Scientist: What makes this site hard to bind? The target is the ABC-type transport auxiliary lipoprotein component domain-containing protein from Alcanivoracaceae, possibly just one domain of it.

Colleague: It mixes demands. Acidic and basic side chains sit close together, so a charge that suits one neighbour can repel the next. Between them lie greasy patches and loops with exposed backbone that wants hydrogen-bond partners. The structures are computed models, and every verdict on binding comes from a predicted score for the interface, not from a measurement.

Scientist: These are the two chains, starting with the target.
Target: MALLAACASNPAGPSVQYLLPGAAQSALRGELPDIRLDTAGYLDQSGVIMQTSAVEVRAARQHQWAEPLPRQLARSLAARLARAGVAAPGRLEVLVTRFQGTAEGEAVIEGQWRFLGDQGTRSGAHFLERRPLPRDGYPALVEQLDAGWNAVADGIANGLTGAAR
Starting binder, 84 residues: MESDEERRFRVLAWLMKDEFEDLLRETRGEPISPELEERLYRILEEFREKLGEFPKLERKFGKKLERLVEELIDEFFRFYFGRR

Here is the predicted structure of the unmutated complex.
């Protein structure tokens, strides 16, 4: 009886689920770093985030990430680094502190990365990407978030190859 | 072509509609009640307040927001009463 009630209550109205296009790709083997990626605590939930004021965020109820965001971001980053030909064995730590749309009509990605190479090389940087939303709606937001994450990944790739080599 | 102000209003309107649609989805099948109407009006007032945080935006788009509010109120009652 309870199983039937649960099925009847909301299986017909599942949320729209999103994968970042970059997270659908697999990384080639190589000398990639071991990526540890964390997100800020408020991103530790499945709803796509809109910052609605200077102090408020809102997680969408009907528009959710299909996989946990850190997993998607790490996979997308790994694939991007592999395609860039990065050979930087070591530990790459990434903290993403913003990954959201804003009331100003932008997709915003912010965070930092640190790298400790197996040979002792150290590097890191803060990143901030802002991209105007060209249309309303969550699909357009996700597209801009994906594009922004690709730009962050390219910056990390450049940092790993420029500093280490 | 789209100004920063137009984009900001477009996003505000999008978010108001999104929260409105969440309300309808969550309450599908419930009879209309004072509590349900209060939830509707709370959503709409929240977005009026957000627009009011930006006086320039409010001056330019206040009438458009109120027109959208009226449209959503009408849609809400059509959804629950089915009248045409």
């Amino acid at each position: 009886m309870a199983l039937l009630a649960a099925c009847a209550s909301n299986p017909a109205g599942p949320s729209v689920q999103y994968l970042l296009p970059g997270a659908a790709q697999s990384a080639l083997r190589g000398e990639l770093p071991d990526i540890r990626l964390d997100t800020a605590g408020y991103l530790d939930q499945s709803g796509v985030i809109m910052q609605t004021s200077a102090v408020e965020v809102r997680a969408a109820r009907q528009h959710q990430w299909a996989e946990p965001l850190p997993r998607q971001l790490a996979r997308s980053l790994a694939a991007r680094l592999a395609r860039a030909g990065v050979a930087a064995p070591g530990r790459l730590e990434v903290l993403v502190t913003r990954f959201q749309g804003t009331a100003e009509g932008e997709a915003v990605i912010e965070g930092q990365w640190r790298f400790l190479g197996d040979q002792g090389t150290r590097s890191g940087a803060h990143f901030l990407e802002r991209r105007p939303l060209p249309r309303d709606g969550y699909p357009a937001l996700v597209e801009q978030l994906d594009a922004g994450w690709n730009a962050v990944a390219d910056g990390i790739a450049n940092g790993l190859t420029g500093a280490a080599r | 072509m789209e100004s920063d102000e137009e984009r900001r209003f477009r996003v505000l309107a999008w978010l108001m509609k999104d929260e409105f649609e969440d309300l309808l989805r969550e309450t599908r099948g419930e009879p209309i009640s004072p509590e349900l109407e209060e939830r509707l009006y709370r959503i709409l007032e929240e977005f009026r307040e957000k627009l009011g945080e930006f006086p320039k935006l409010e001056r330019k788009f206040g009438k458009k927001l109120e027109r959208l509010v009226e449209e959503l109120i009408d849609e809400f009652f059509r959804f629950y009463f089915g009248r045409r």

Scientist: The starting design is the running best for now. Its helix 1 lies along the target. What do R10D and W14Y do there?

Colleague: Predicted affinity falls sharply. In the running best, Arg10 hydrogen-bonds to the backbone of the target's Leu133 and Arg135, and Trp14 packs on the target's Met50, Asp136, Gly137, Tyr138 and Leu141. The model finds no reliable placement for the double mutant, so its new contacts can't be read. Asp10 would probably suffer from carrying a negative charge near the target's Asp136.

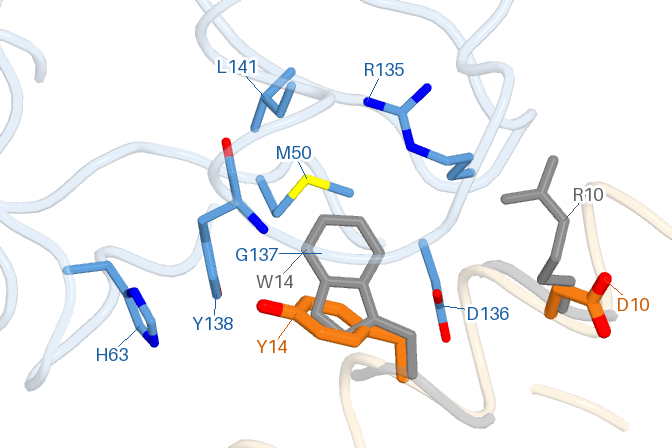
Close-up of W14Y and R10D, laid onto the earlier design's pose, with the old side chains gray, the new ones orange and target residues including Met50, Arg135, Asp136 and Tyr138 blue. These views use one predicted model apiece and draw its polar contacts as dashes; the description keeps to bonds found in a majority of the models.

Scientist: The starting design stays. Next is V11S, W14Y and L15I, all in helix 1.

Colleague: This candidate is predicted to bind far worse. Val11 packs on the target's Gly105, and Leu15, like Trp14, on its Met50. Again the modelled pose is too uncertain to show what replaces them. Ser11 is smaller and more polar than Val, which probably suits a greasy contact less, but the three mutations can't be separated.

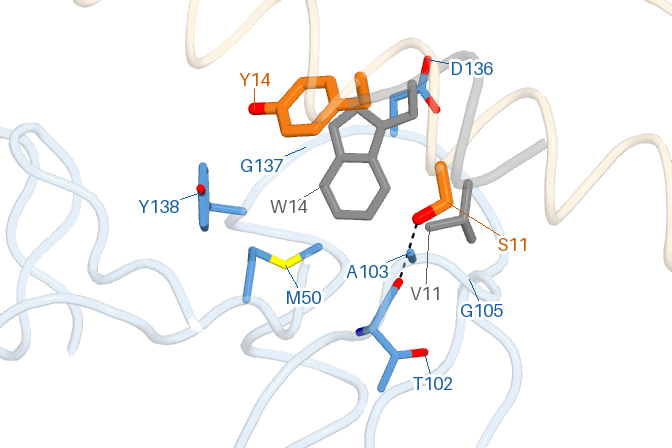
Close-up of W14Y and V11S, with target residues including Met50, Ala103, Gly105 and Tyr138.

Scientist: Same background, with R8N, R10V and E26R along helix 1?

Colleague: A large predicted loss of affinity. Arg8 packs on the target's Glu104, Arg10 holds its backbone hydrogen bonds, and Glu26 forms a salt bridge with the target's Arg61. No trustworthy pose emerges for the candidate. One likely problem is that Arg26 would set positive against positive at Arg61.

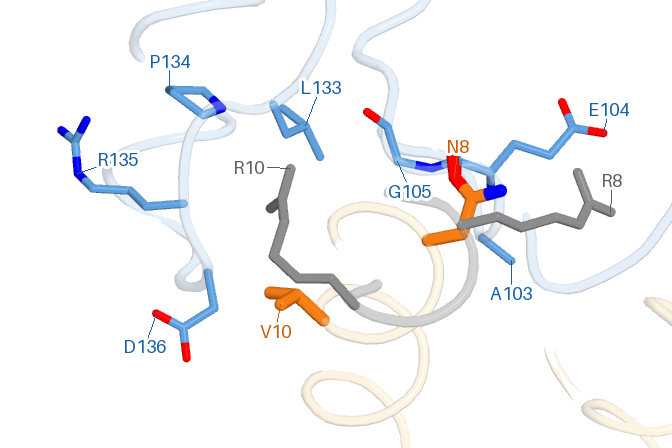
Close-up of R10V and R8N, with target residues including Glu104, Leu133, Arg135 and Asp136.

Scientist: And W14F with R25Y, near the end of that helix, still on the starting design?

Colleague: It is predicted to weaken binding. Phe14 keeps the target's Gly137 and Tyr138 but loses Met50, Asp136 and Leu141. Tyr25 keeps Arg25's packing on Gln62 and adds Ala12. The binder shifts, and Glu21's backbone and Asp22 both gain hydrogen bonds to Gln62, while Arg28 reaches Ala12. Phe is smaller than Trp, so it probably covers less of the surface.

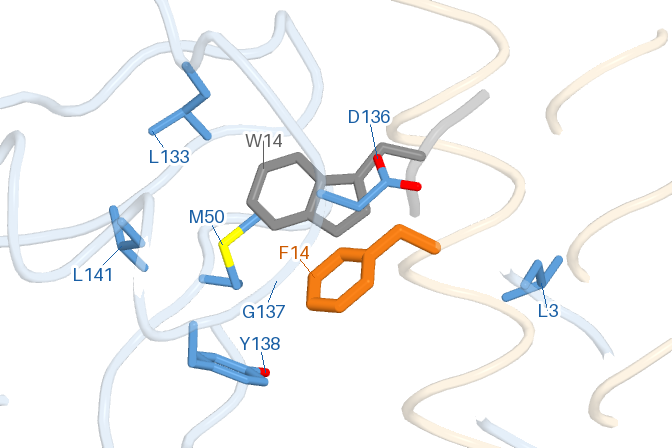
Close-up of W14F, with target residues including Met50, Asp136, Gly137, Tyr138 and Leu141.

Scientist: What about R7F and R10D, near the start of helix 1?

Colleague: Predicted affinity drops steeply. Arg7 hydrogen-bonds to the backbone of the target's Glu104 and Gly105 and packs on Gly105 and Pro132; Arg10 does its usual work beside it. The candidate's pose can't be trusted. Phe has no polar group in its side chain to replace Arg7's hydrogen bonds, which may be part of the cost.

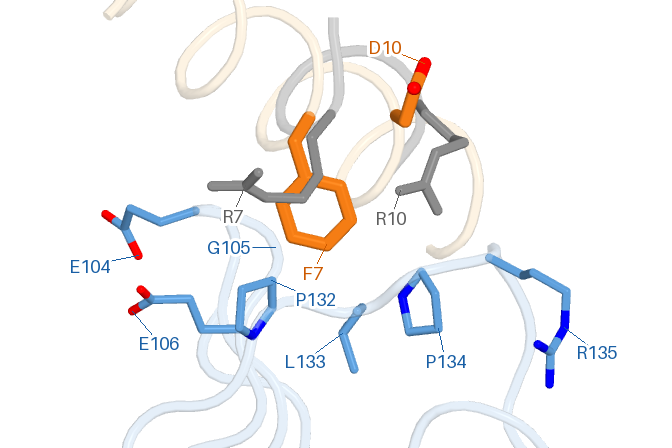
Close-up of R7F and R10D, laid onto the earlier design's pose, with target residues including Glu104, Gly105, Pro132 and Arg135.

Scientist: Now E21R and R25H in helix 1, plus K50R in helix 2, on the starting design.

Colleague: Together they are predicted to bind worse. Residue 21 has no steady contact before or after. His25 swaps the target's Gln62 for Ala12. Lys50's salt bridge with the target's Glu56 gives way to a glancing touch by Arg50 on Thr52 and Glu56, and Glu19 loses its salt bridge with Arg58. These contacts don't settle which mutation is to blame.

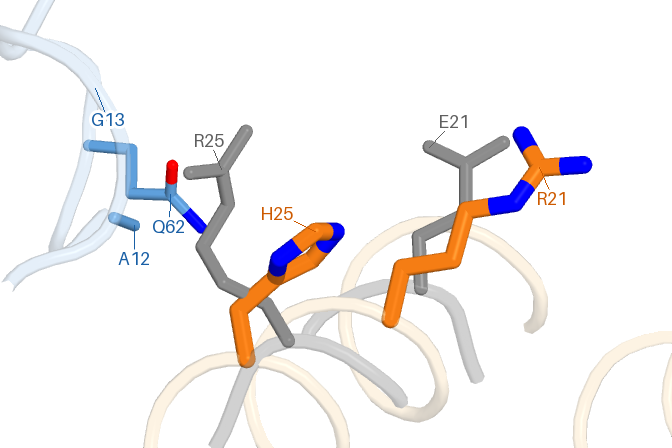
Close-up of R25H and E21R, with target residues Ala12, Gly13 and Gln62.

Scientist: With the starting design still in place, how do W14L and D22N fare in helix 1?

Colleague: Much worse, by prediction. Asp22 forms a salt bridge with the target's Arg58 and packs on Arg61, while Trp14 covers its broad patch. The model can't place this candidate confidently. Asn is neutral, so it can't keep the salt bridge, a plausible part of the loss.

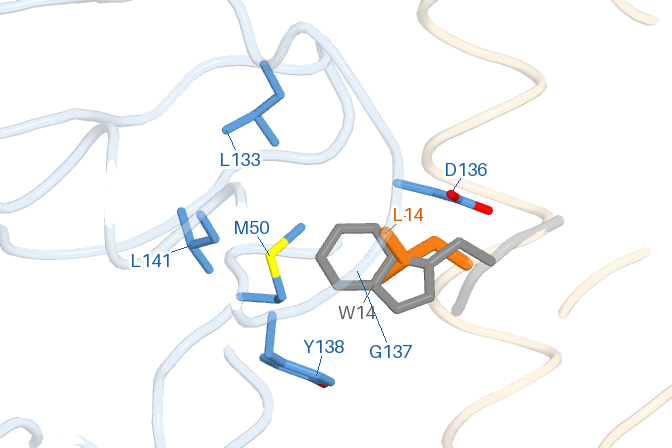
Close-up of W14L, laid onto the earlier design's pose, with target residues including Met50, Asp136, Gly137 and Tyr138.

Scientist: And R10E with E26A?

Colleague: Weaker predicted binding. Glu10 only grazes the target's Asp136, and Ala26 still packs on Arg61 but without the salt bridge. The pose shifts: Val11 picks up Leu133 and Arg135, and Leu15 picks up Ala103, while Arg7 loses Gly105 and Arg8 loses Glu104. Glu10 facing Asp136 puts like charges together, probably unhelpfully.

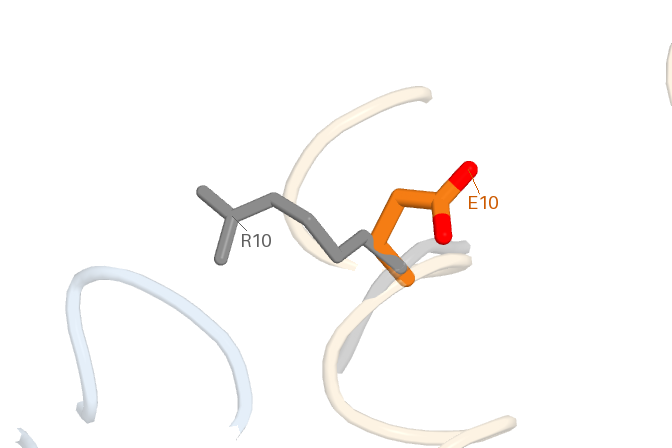
Close-up of R10E, with the old binder laid onto the new pose and no target residue close enough to be drawn.

Scientist: Then R25H alone from the earlier trio, joined by F47Y in helix 2 and R78E in helix 3, on the starting design.

Colleague: Predicted affinity rises, and all three mutations enter the running best. His25 packs on the target's Ala12 and Gln62 and hydrogen-bonds to Gln62, as do Asp22 and Glu21's backbone. Tyr47 just grazes Thr52, Glu78 touches nothing steadily, and Trp14 gives up Leu141. The added polar contacts at Gln62 may help, but no single mutation can claim the gain.

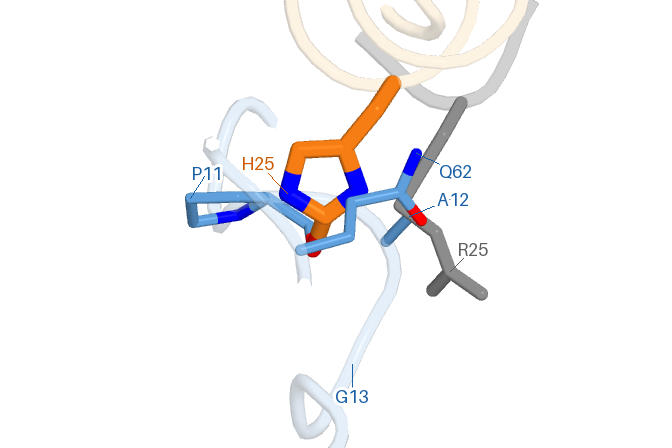
Close-up of R25H, with target residues Pro11, Ala12, Gly13 and Gln62.

Scientist: On that new background, what follows from R8E in helix 1, E53A in helix 2 and F77Y in helix 3?

Colleague: The candidate is predicted to bind worse. Glu8 still packs on the target's Glu104, as Arg8 does, but now acid meets acid, a likely penalty. Positions 53 and 77 have no steady target contact either way. Lys50 gains a hydrogen bond to the backbone of Thr52, and Glu21's backbone loses its bond to Gln62.

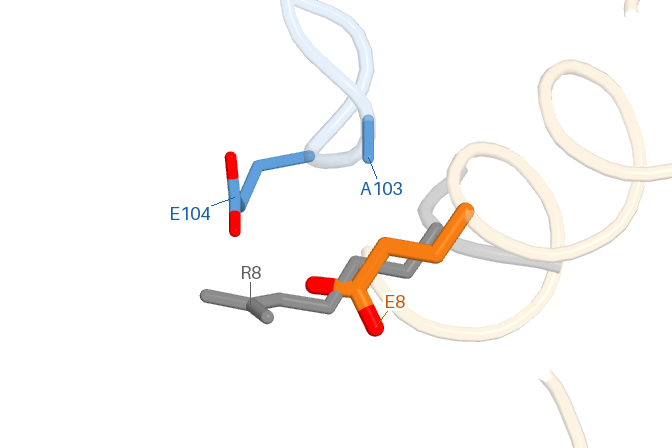
Close-up of R8E, with target residues Ala103 and Glu104.

Scientist: Perhaps a neutral side chain there: R8M, with Y47F restoring the original Phe?

Colleague: That too is predicted to weaken binding. Met8 keeps the packing on the target's Glu104 but, being uncharged, can't complement its acid, which may matter. Phe47 loses the slight touch on Thr52. Elsewhere, Trp14 regains Leu141, Arg10 loses a salt bridge with Asp136, and Glu21's backbone bond to Gln62 disappears.

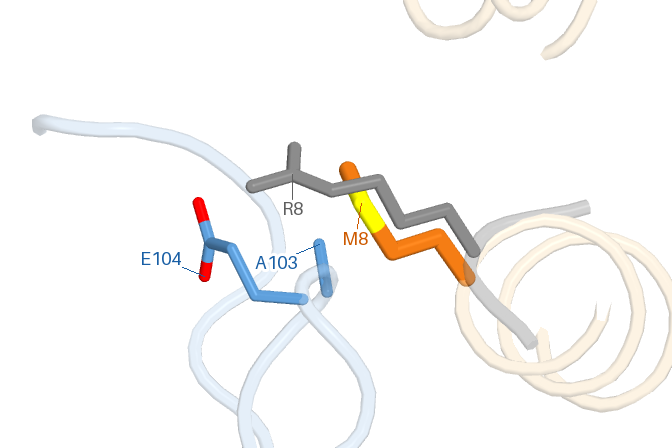
Close-up of R8M, with target residues Ala103 and Glu104.

Scientist: The running best is unchanged, then. Try W14M, E19Y and H25S, all in helix 1.

Colleague: Predicted affinity falls. Met14 keeps the target's Met50, Gly137 and Tyr138 but loses Asp136. Tyr19 still packs on Arg58 and adds a hydrogen bond to it. Ser25 barely meets Gln62 and leaves Ala12, probably because it is so small. The pose moves, costing Arg7 both backbone hydrogen bonds; Glu21 trades Gln62 for His63.

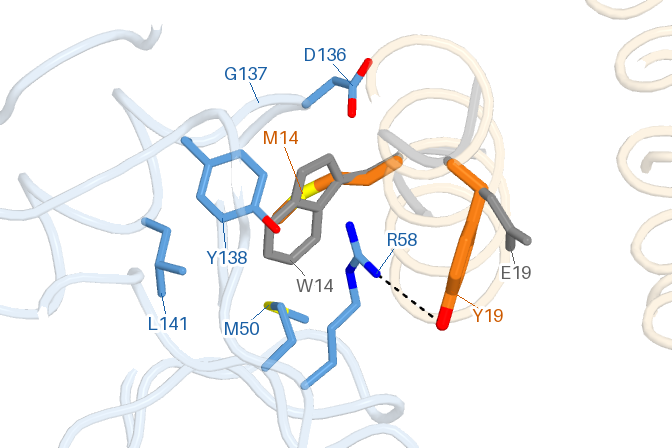
Close-up of W14M and E19Y, with the old binder laid onto the new pose and target residues including Met50, Arg58, Gly137 and Tyr138.

Scientist: What of R10D and D22T in helix 1, with R28I in the loop after it?

Colleague: A severe predicted loss. Asp10 drops Arg10's hydrogen bonds and its salt bridge with the target's Asp136, leaving a bare touch. Thr22 still packs on Arg61 but, being neutral, can't hold the salt bridge with Arg58, a likely contributor. Ile28 keeps Arg28's packing on Ala12. The binder shifts, and Arg7's bond to Gly105 and Glu26's packing on Arg61 go.

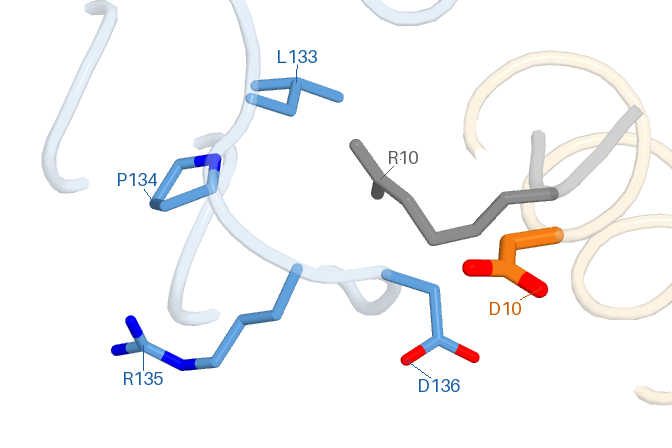
Close-up of R10D, with target residues Leu133, Pro134, Arg135 and Asp136.

Scientist: And R10L with E46D in helix 2, again on the running best?

Colleague: Worse, according to the prediction. Leu10 merely brushes the target's Asp136; its side chain has neither charge nor hydrogen-bonding groups, which probably hurts here. Asp46 removes Glu46's like-charge approach to the target's Glu56. As the pose shifts, Trp14 gains Leu141 and Leu15 gains Ala103, but Arg7 loses its bond to Glu104's backbone and Lys50 its salt bridge with Glu56.

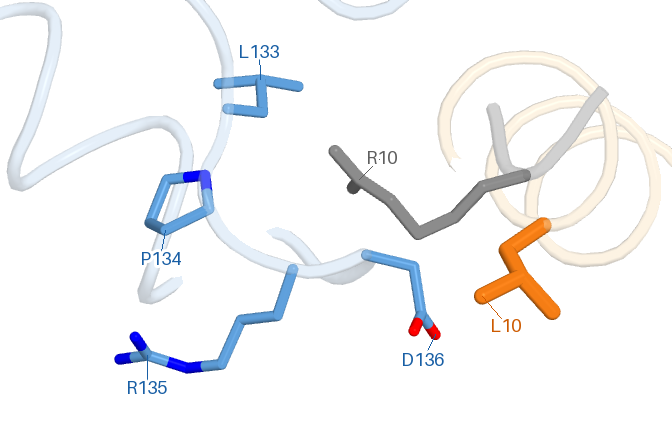
Close-up of R10L, with target residues Leu133, Pro134, Arg135 and Asp136.

Scientist: E21R and K50R were tried earlier alongside R25H. How do they do on the running best, which already has R25H, F47Y and R78E?

Colleague: Here the pair is predicted to strengthen binding, and both mutations are carried forward. Arg50 gives up Lys50's salt bridge with the target's Glu56 for a hydrogen bond to Thr52's backbone, which may help; in the earlier trio it only grazed that residue. Arg21 skims Gln62. Leu15 gains Ala103, and Glu46 no longer crowds Glu56, though Arg7 and Asp22 each lose a hydrogen bond.

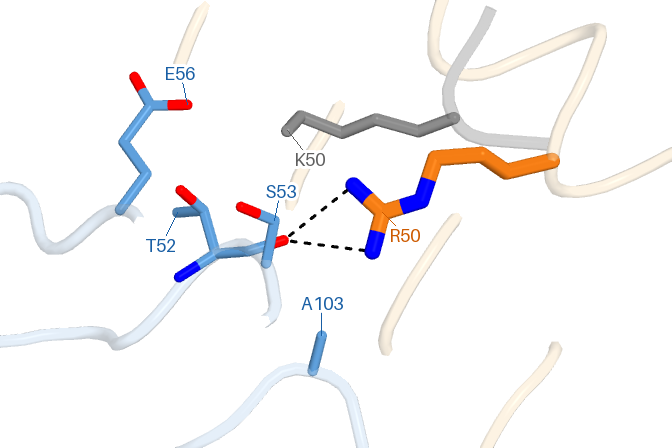
Close-up of K50R, with target residues Thr52, Ser53, Glu56 and Ala103.

Scientist: On that updated background, consider E2N in the N-terminal loop with R10S and D18N in helix 1.

Colleague: Predicted binding collapses, and the running best stands. Glu2 only grazes the target's Leu133 and Pro134, but Asp18 has a salt bridge with Arg58 and both packs on and hydrogen-bonds to Tyr138. The candidate has no dependable pose. Neutral Asn18 can't keep that salt bridge, one probable factor among three mutations.

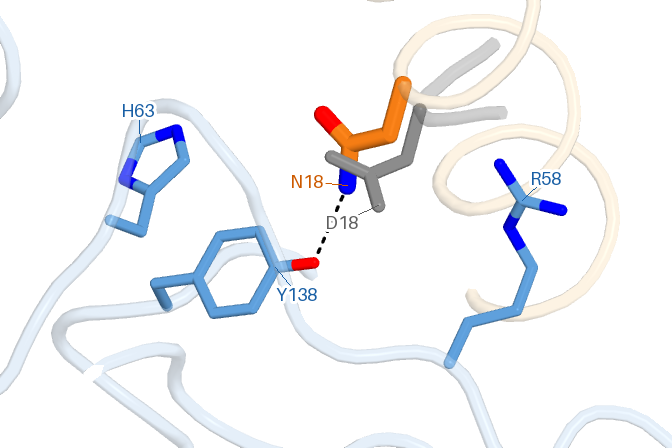
Close-up of D18N, with target residues Arg58, His63 and Tyr138.

Scientist: So which design comes out on top?

Colleague: The one carrying E21R, R25H, F47Y, K50R and R78E. It is predicted to bind far better than the starting design, with a confident modelled interface.
Best design: MESDEERRFRVLAWLMKDEFRDLLHETRGEPISPELEERLYRILEEYRERLGEFPKLERKFGKKLERLVEELIDEFFEFYFGRR

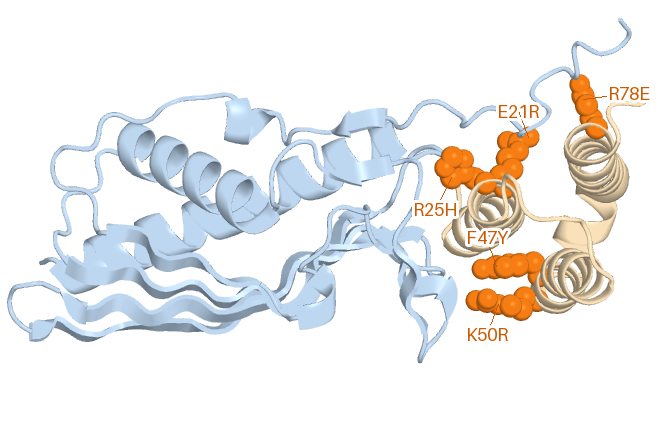
The whole final complex, target pale blue and binder pale orange, with the side chains that differ from the start as orange spheres.

Scientist: What does this target want from a binder, then?

Colleague: The predictions favor a first helix that carries most of the interface. At position 10 they favor Arg, which reaches the backbone of the target's Leu133 and Arg135 and pairs with Asp136; acidic, greasy and small polar replacements all came in candidates that fared worse. At 14 they favor Trp over Tyr, Phe, Leu or Met, consistent with a broad patch needing a large aromatic. Arg at 8 suits acidic Glu104 better than Glu, Met or Asn seem to. Acids at 18, 22 and 26 match the target's Arg58 and Arg61, so avoid neutral or basic side chains there.

Those losses came in combinations, so each position's share is uncertain. So is the case for Arg7, Val11 and Leu15, each changed only once and in company. His25 and Arg50 look useful at the edges, near Gln62 and Thr52, but depend on background: with E21R they fared worse on the starting design, yet better once F47Y and R78E were present. The contacts don't explain that difference, so retest peripheral mutations whenever the background changes.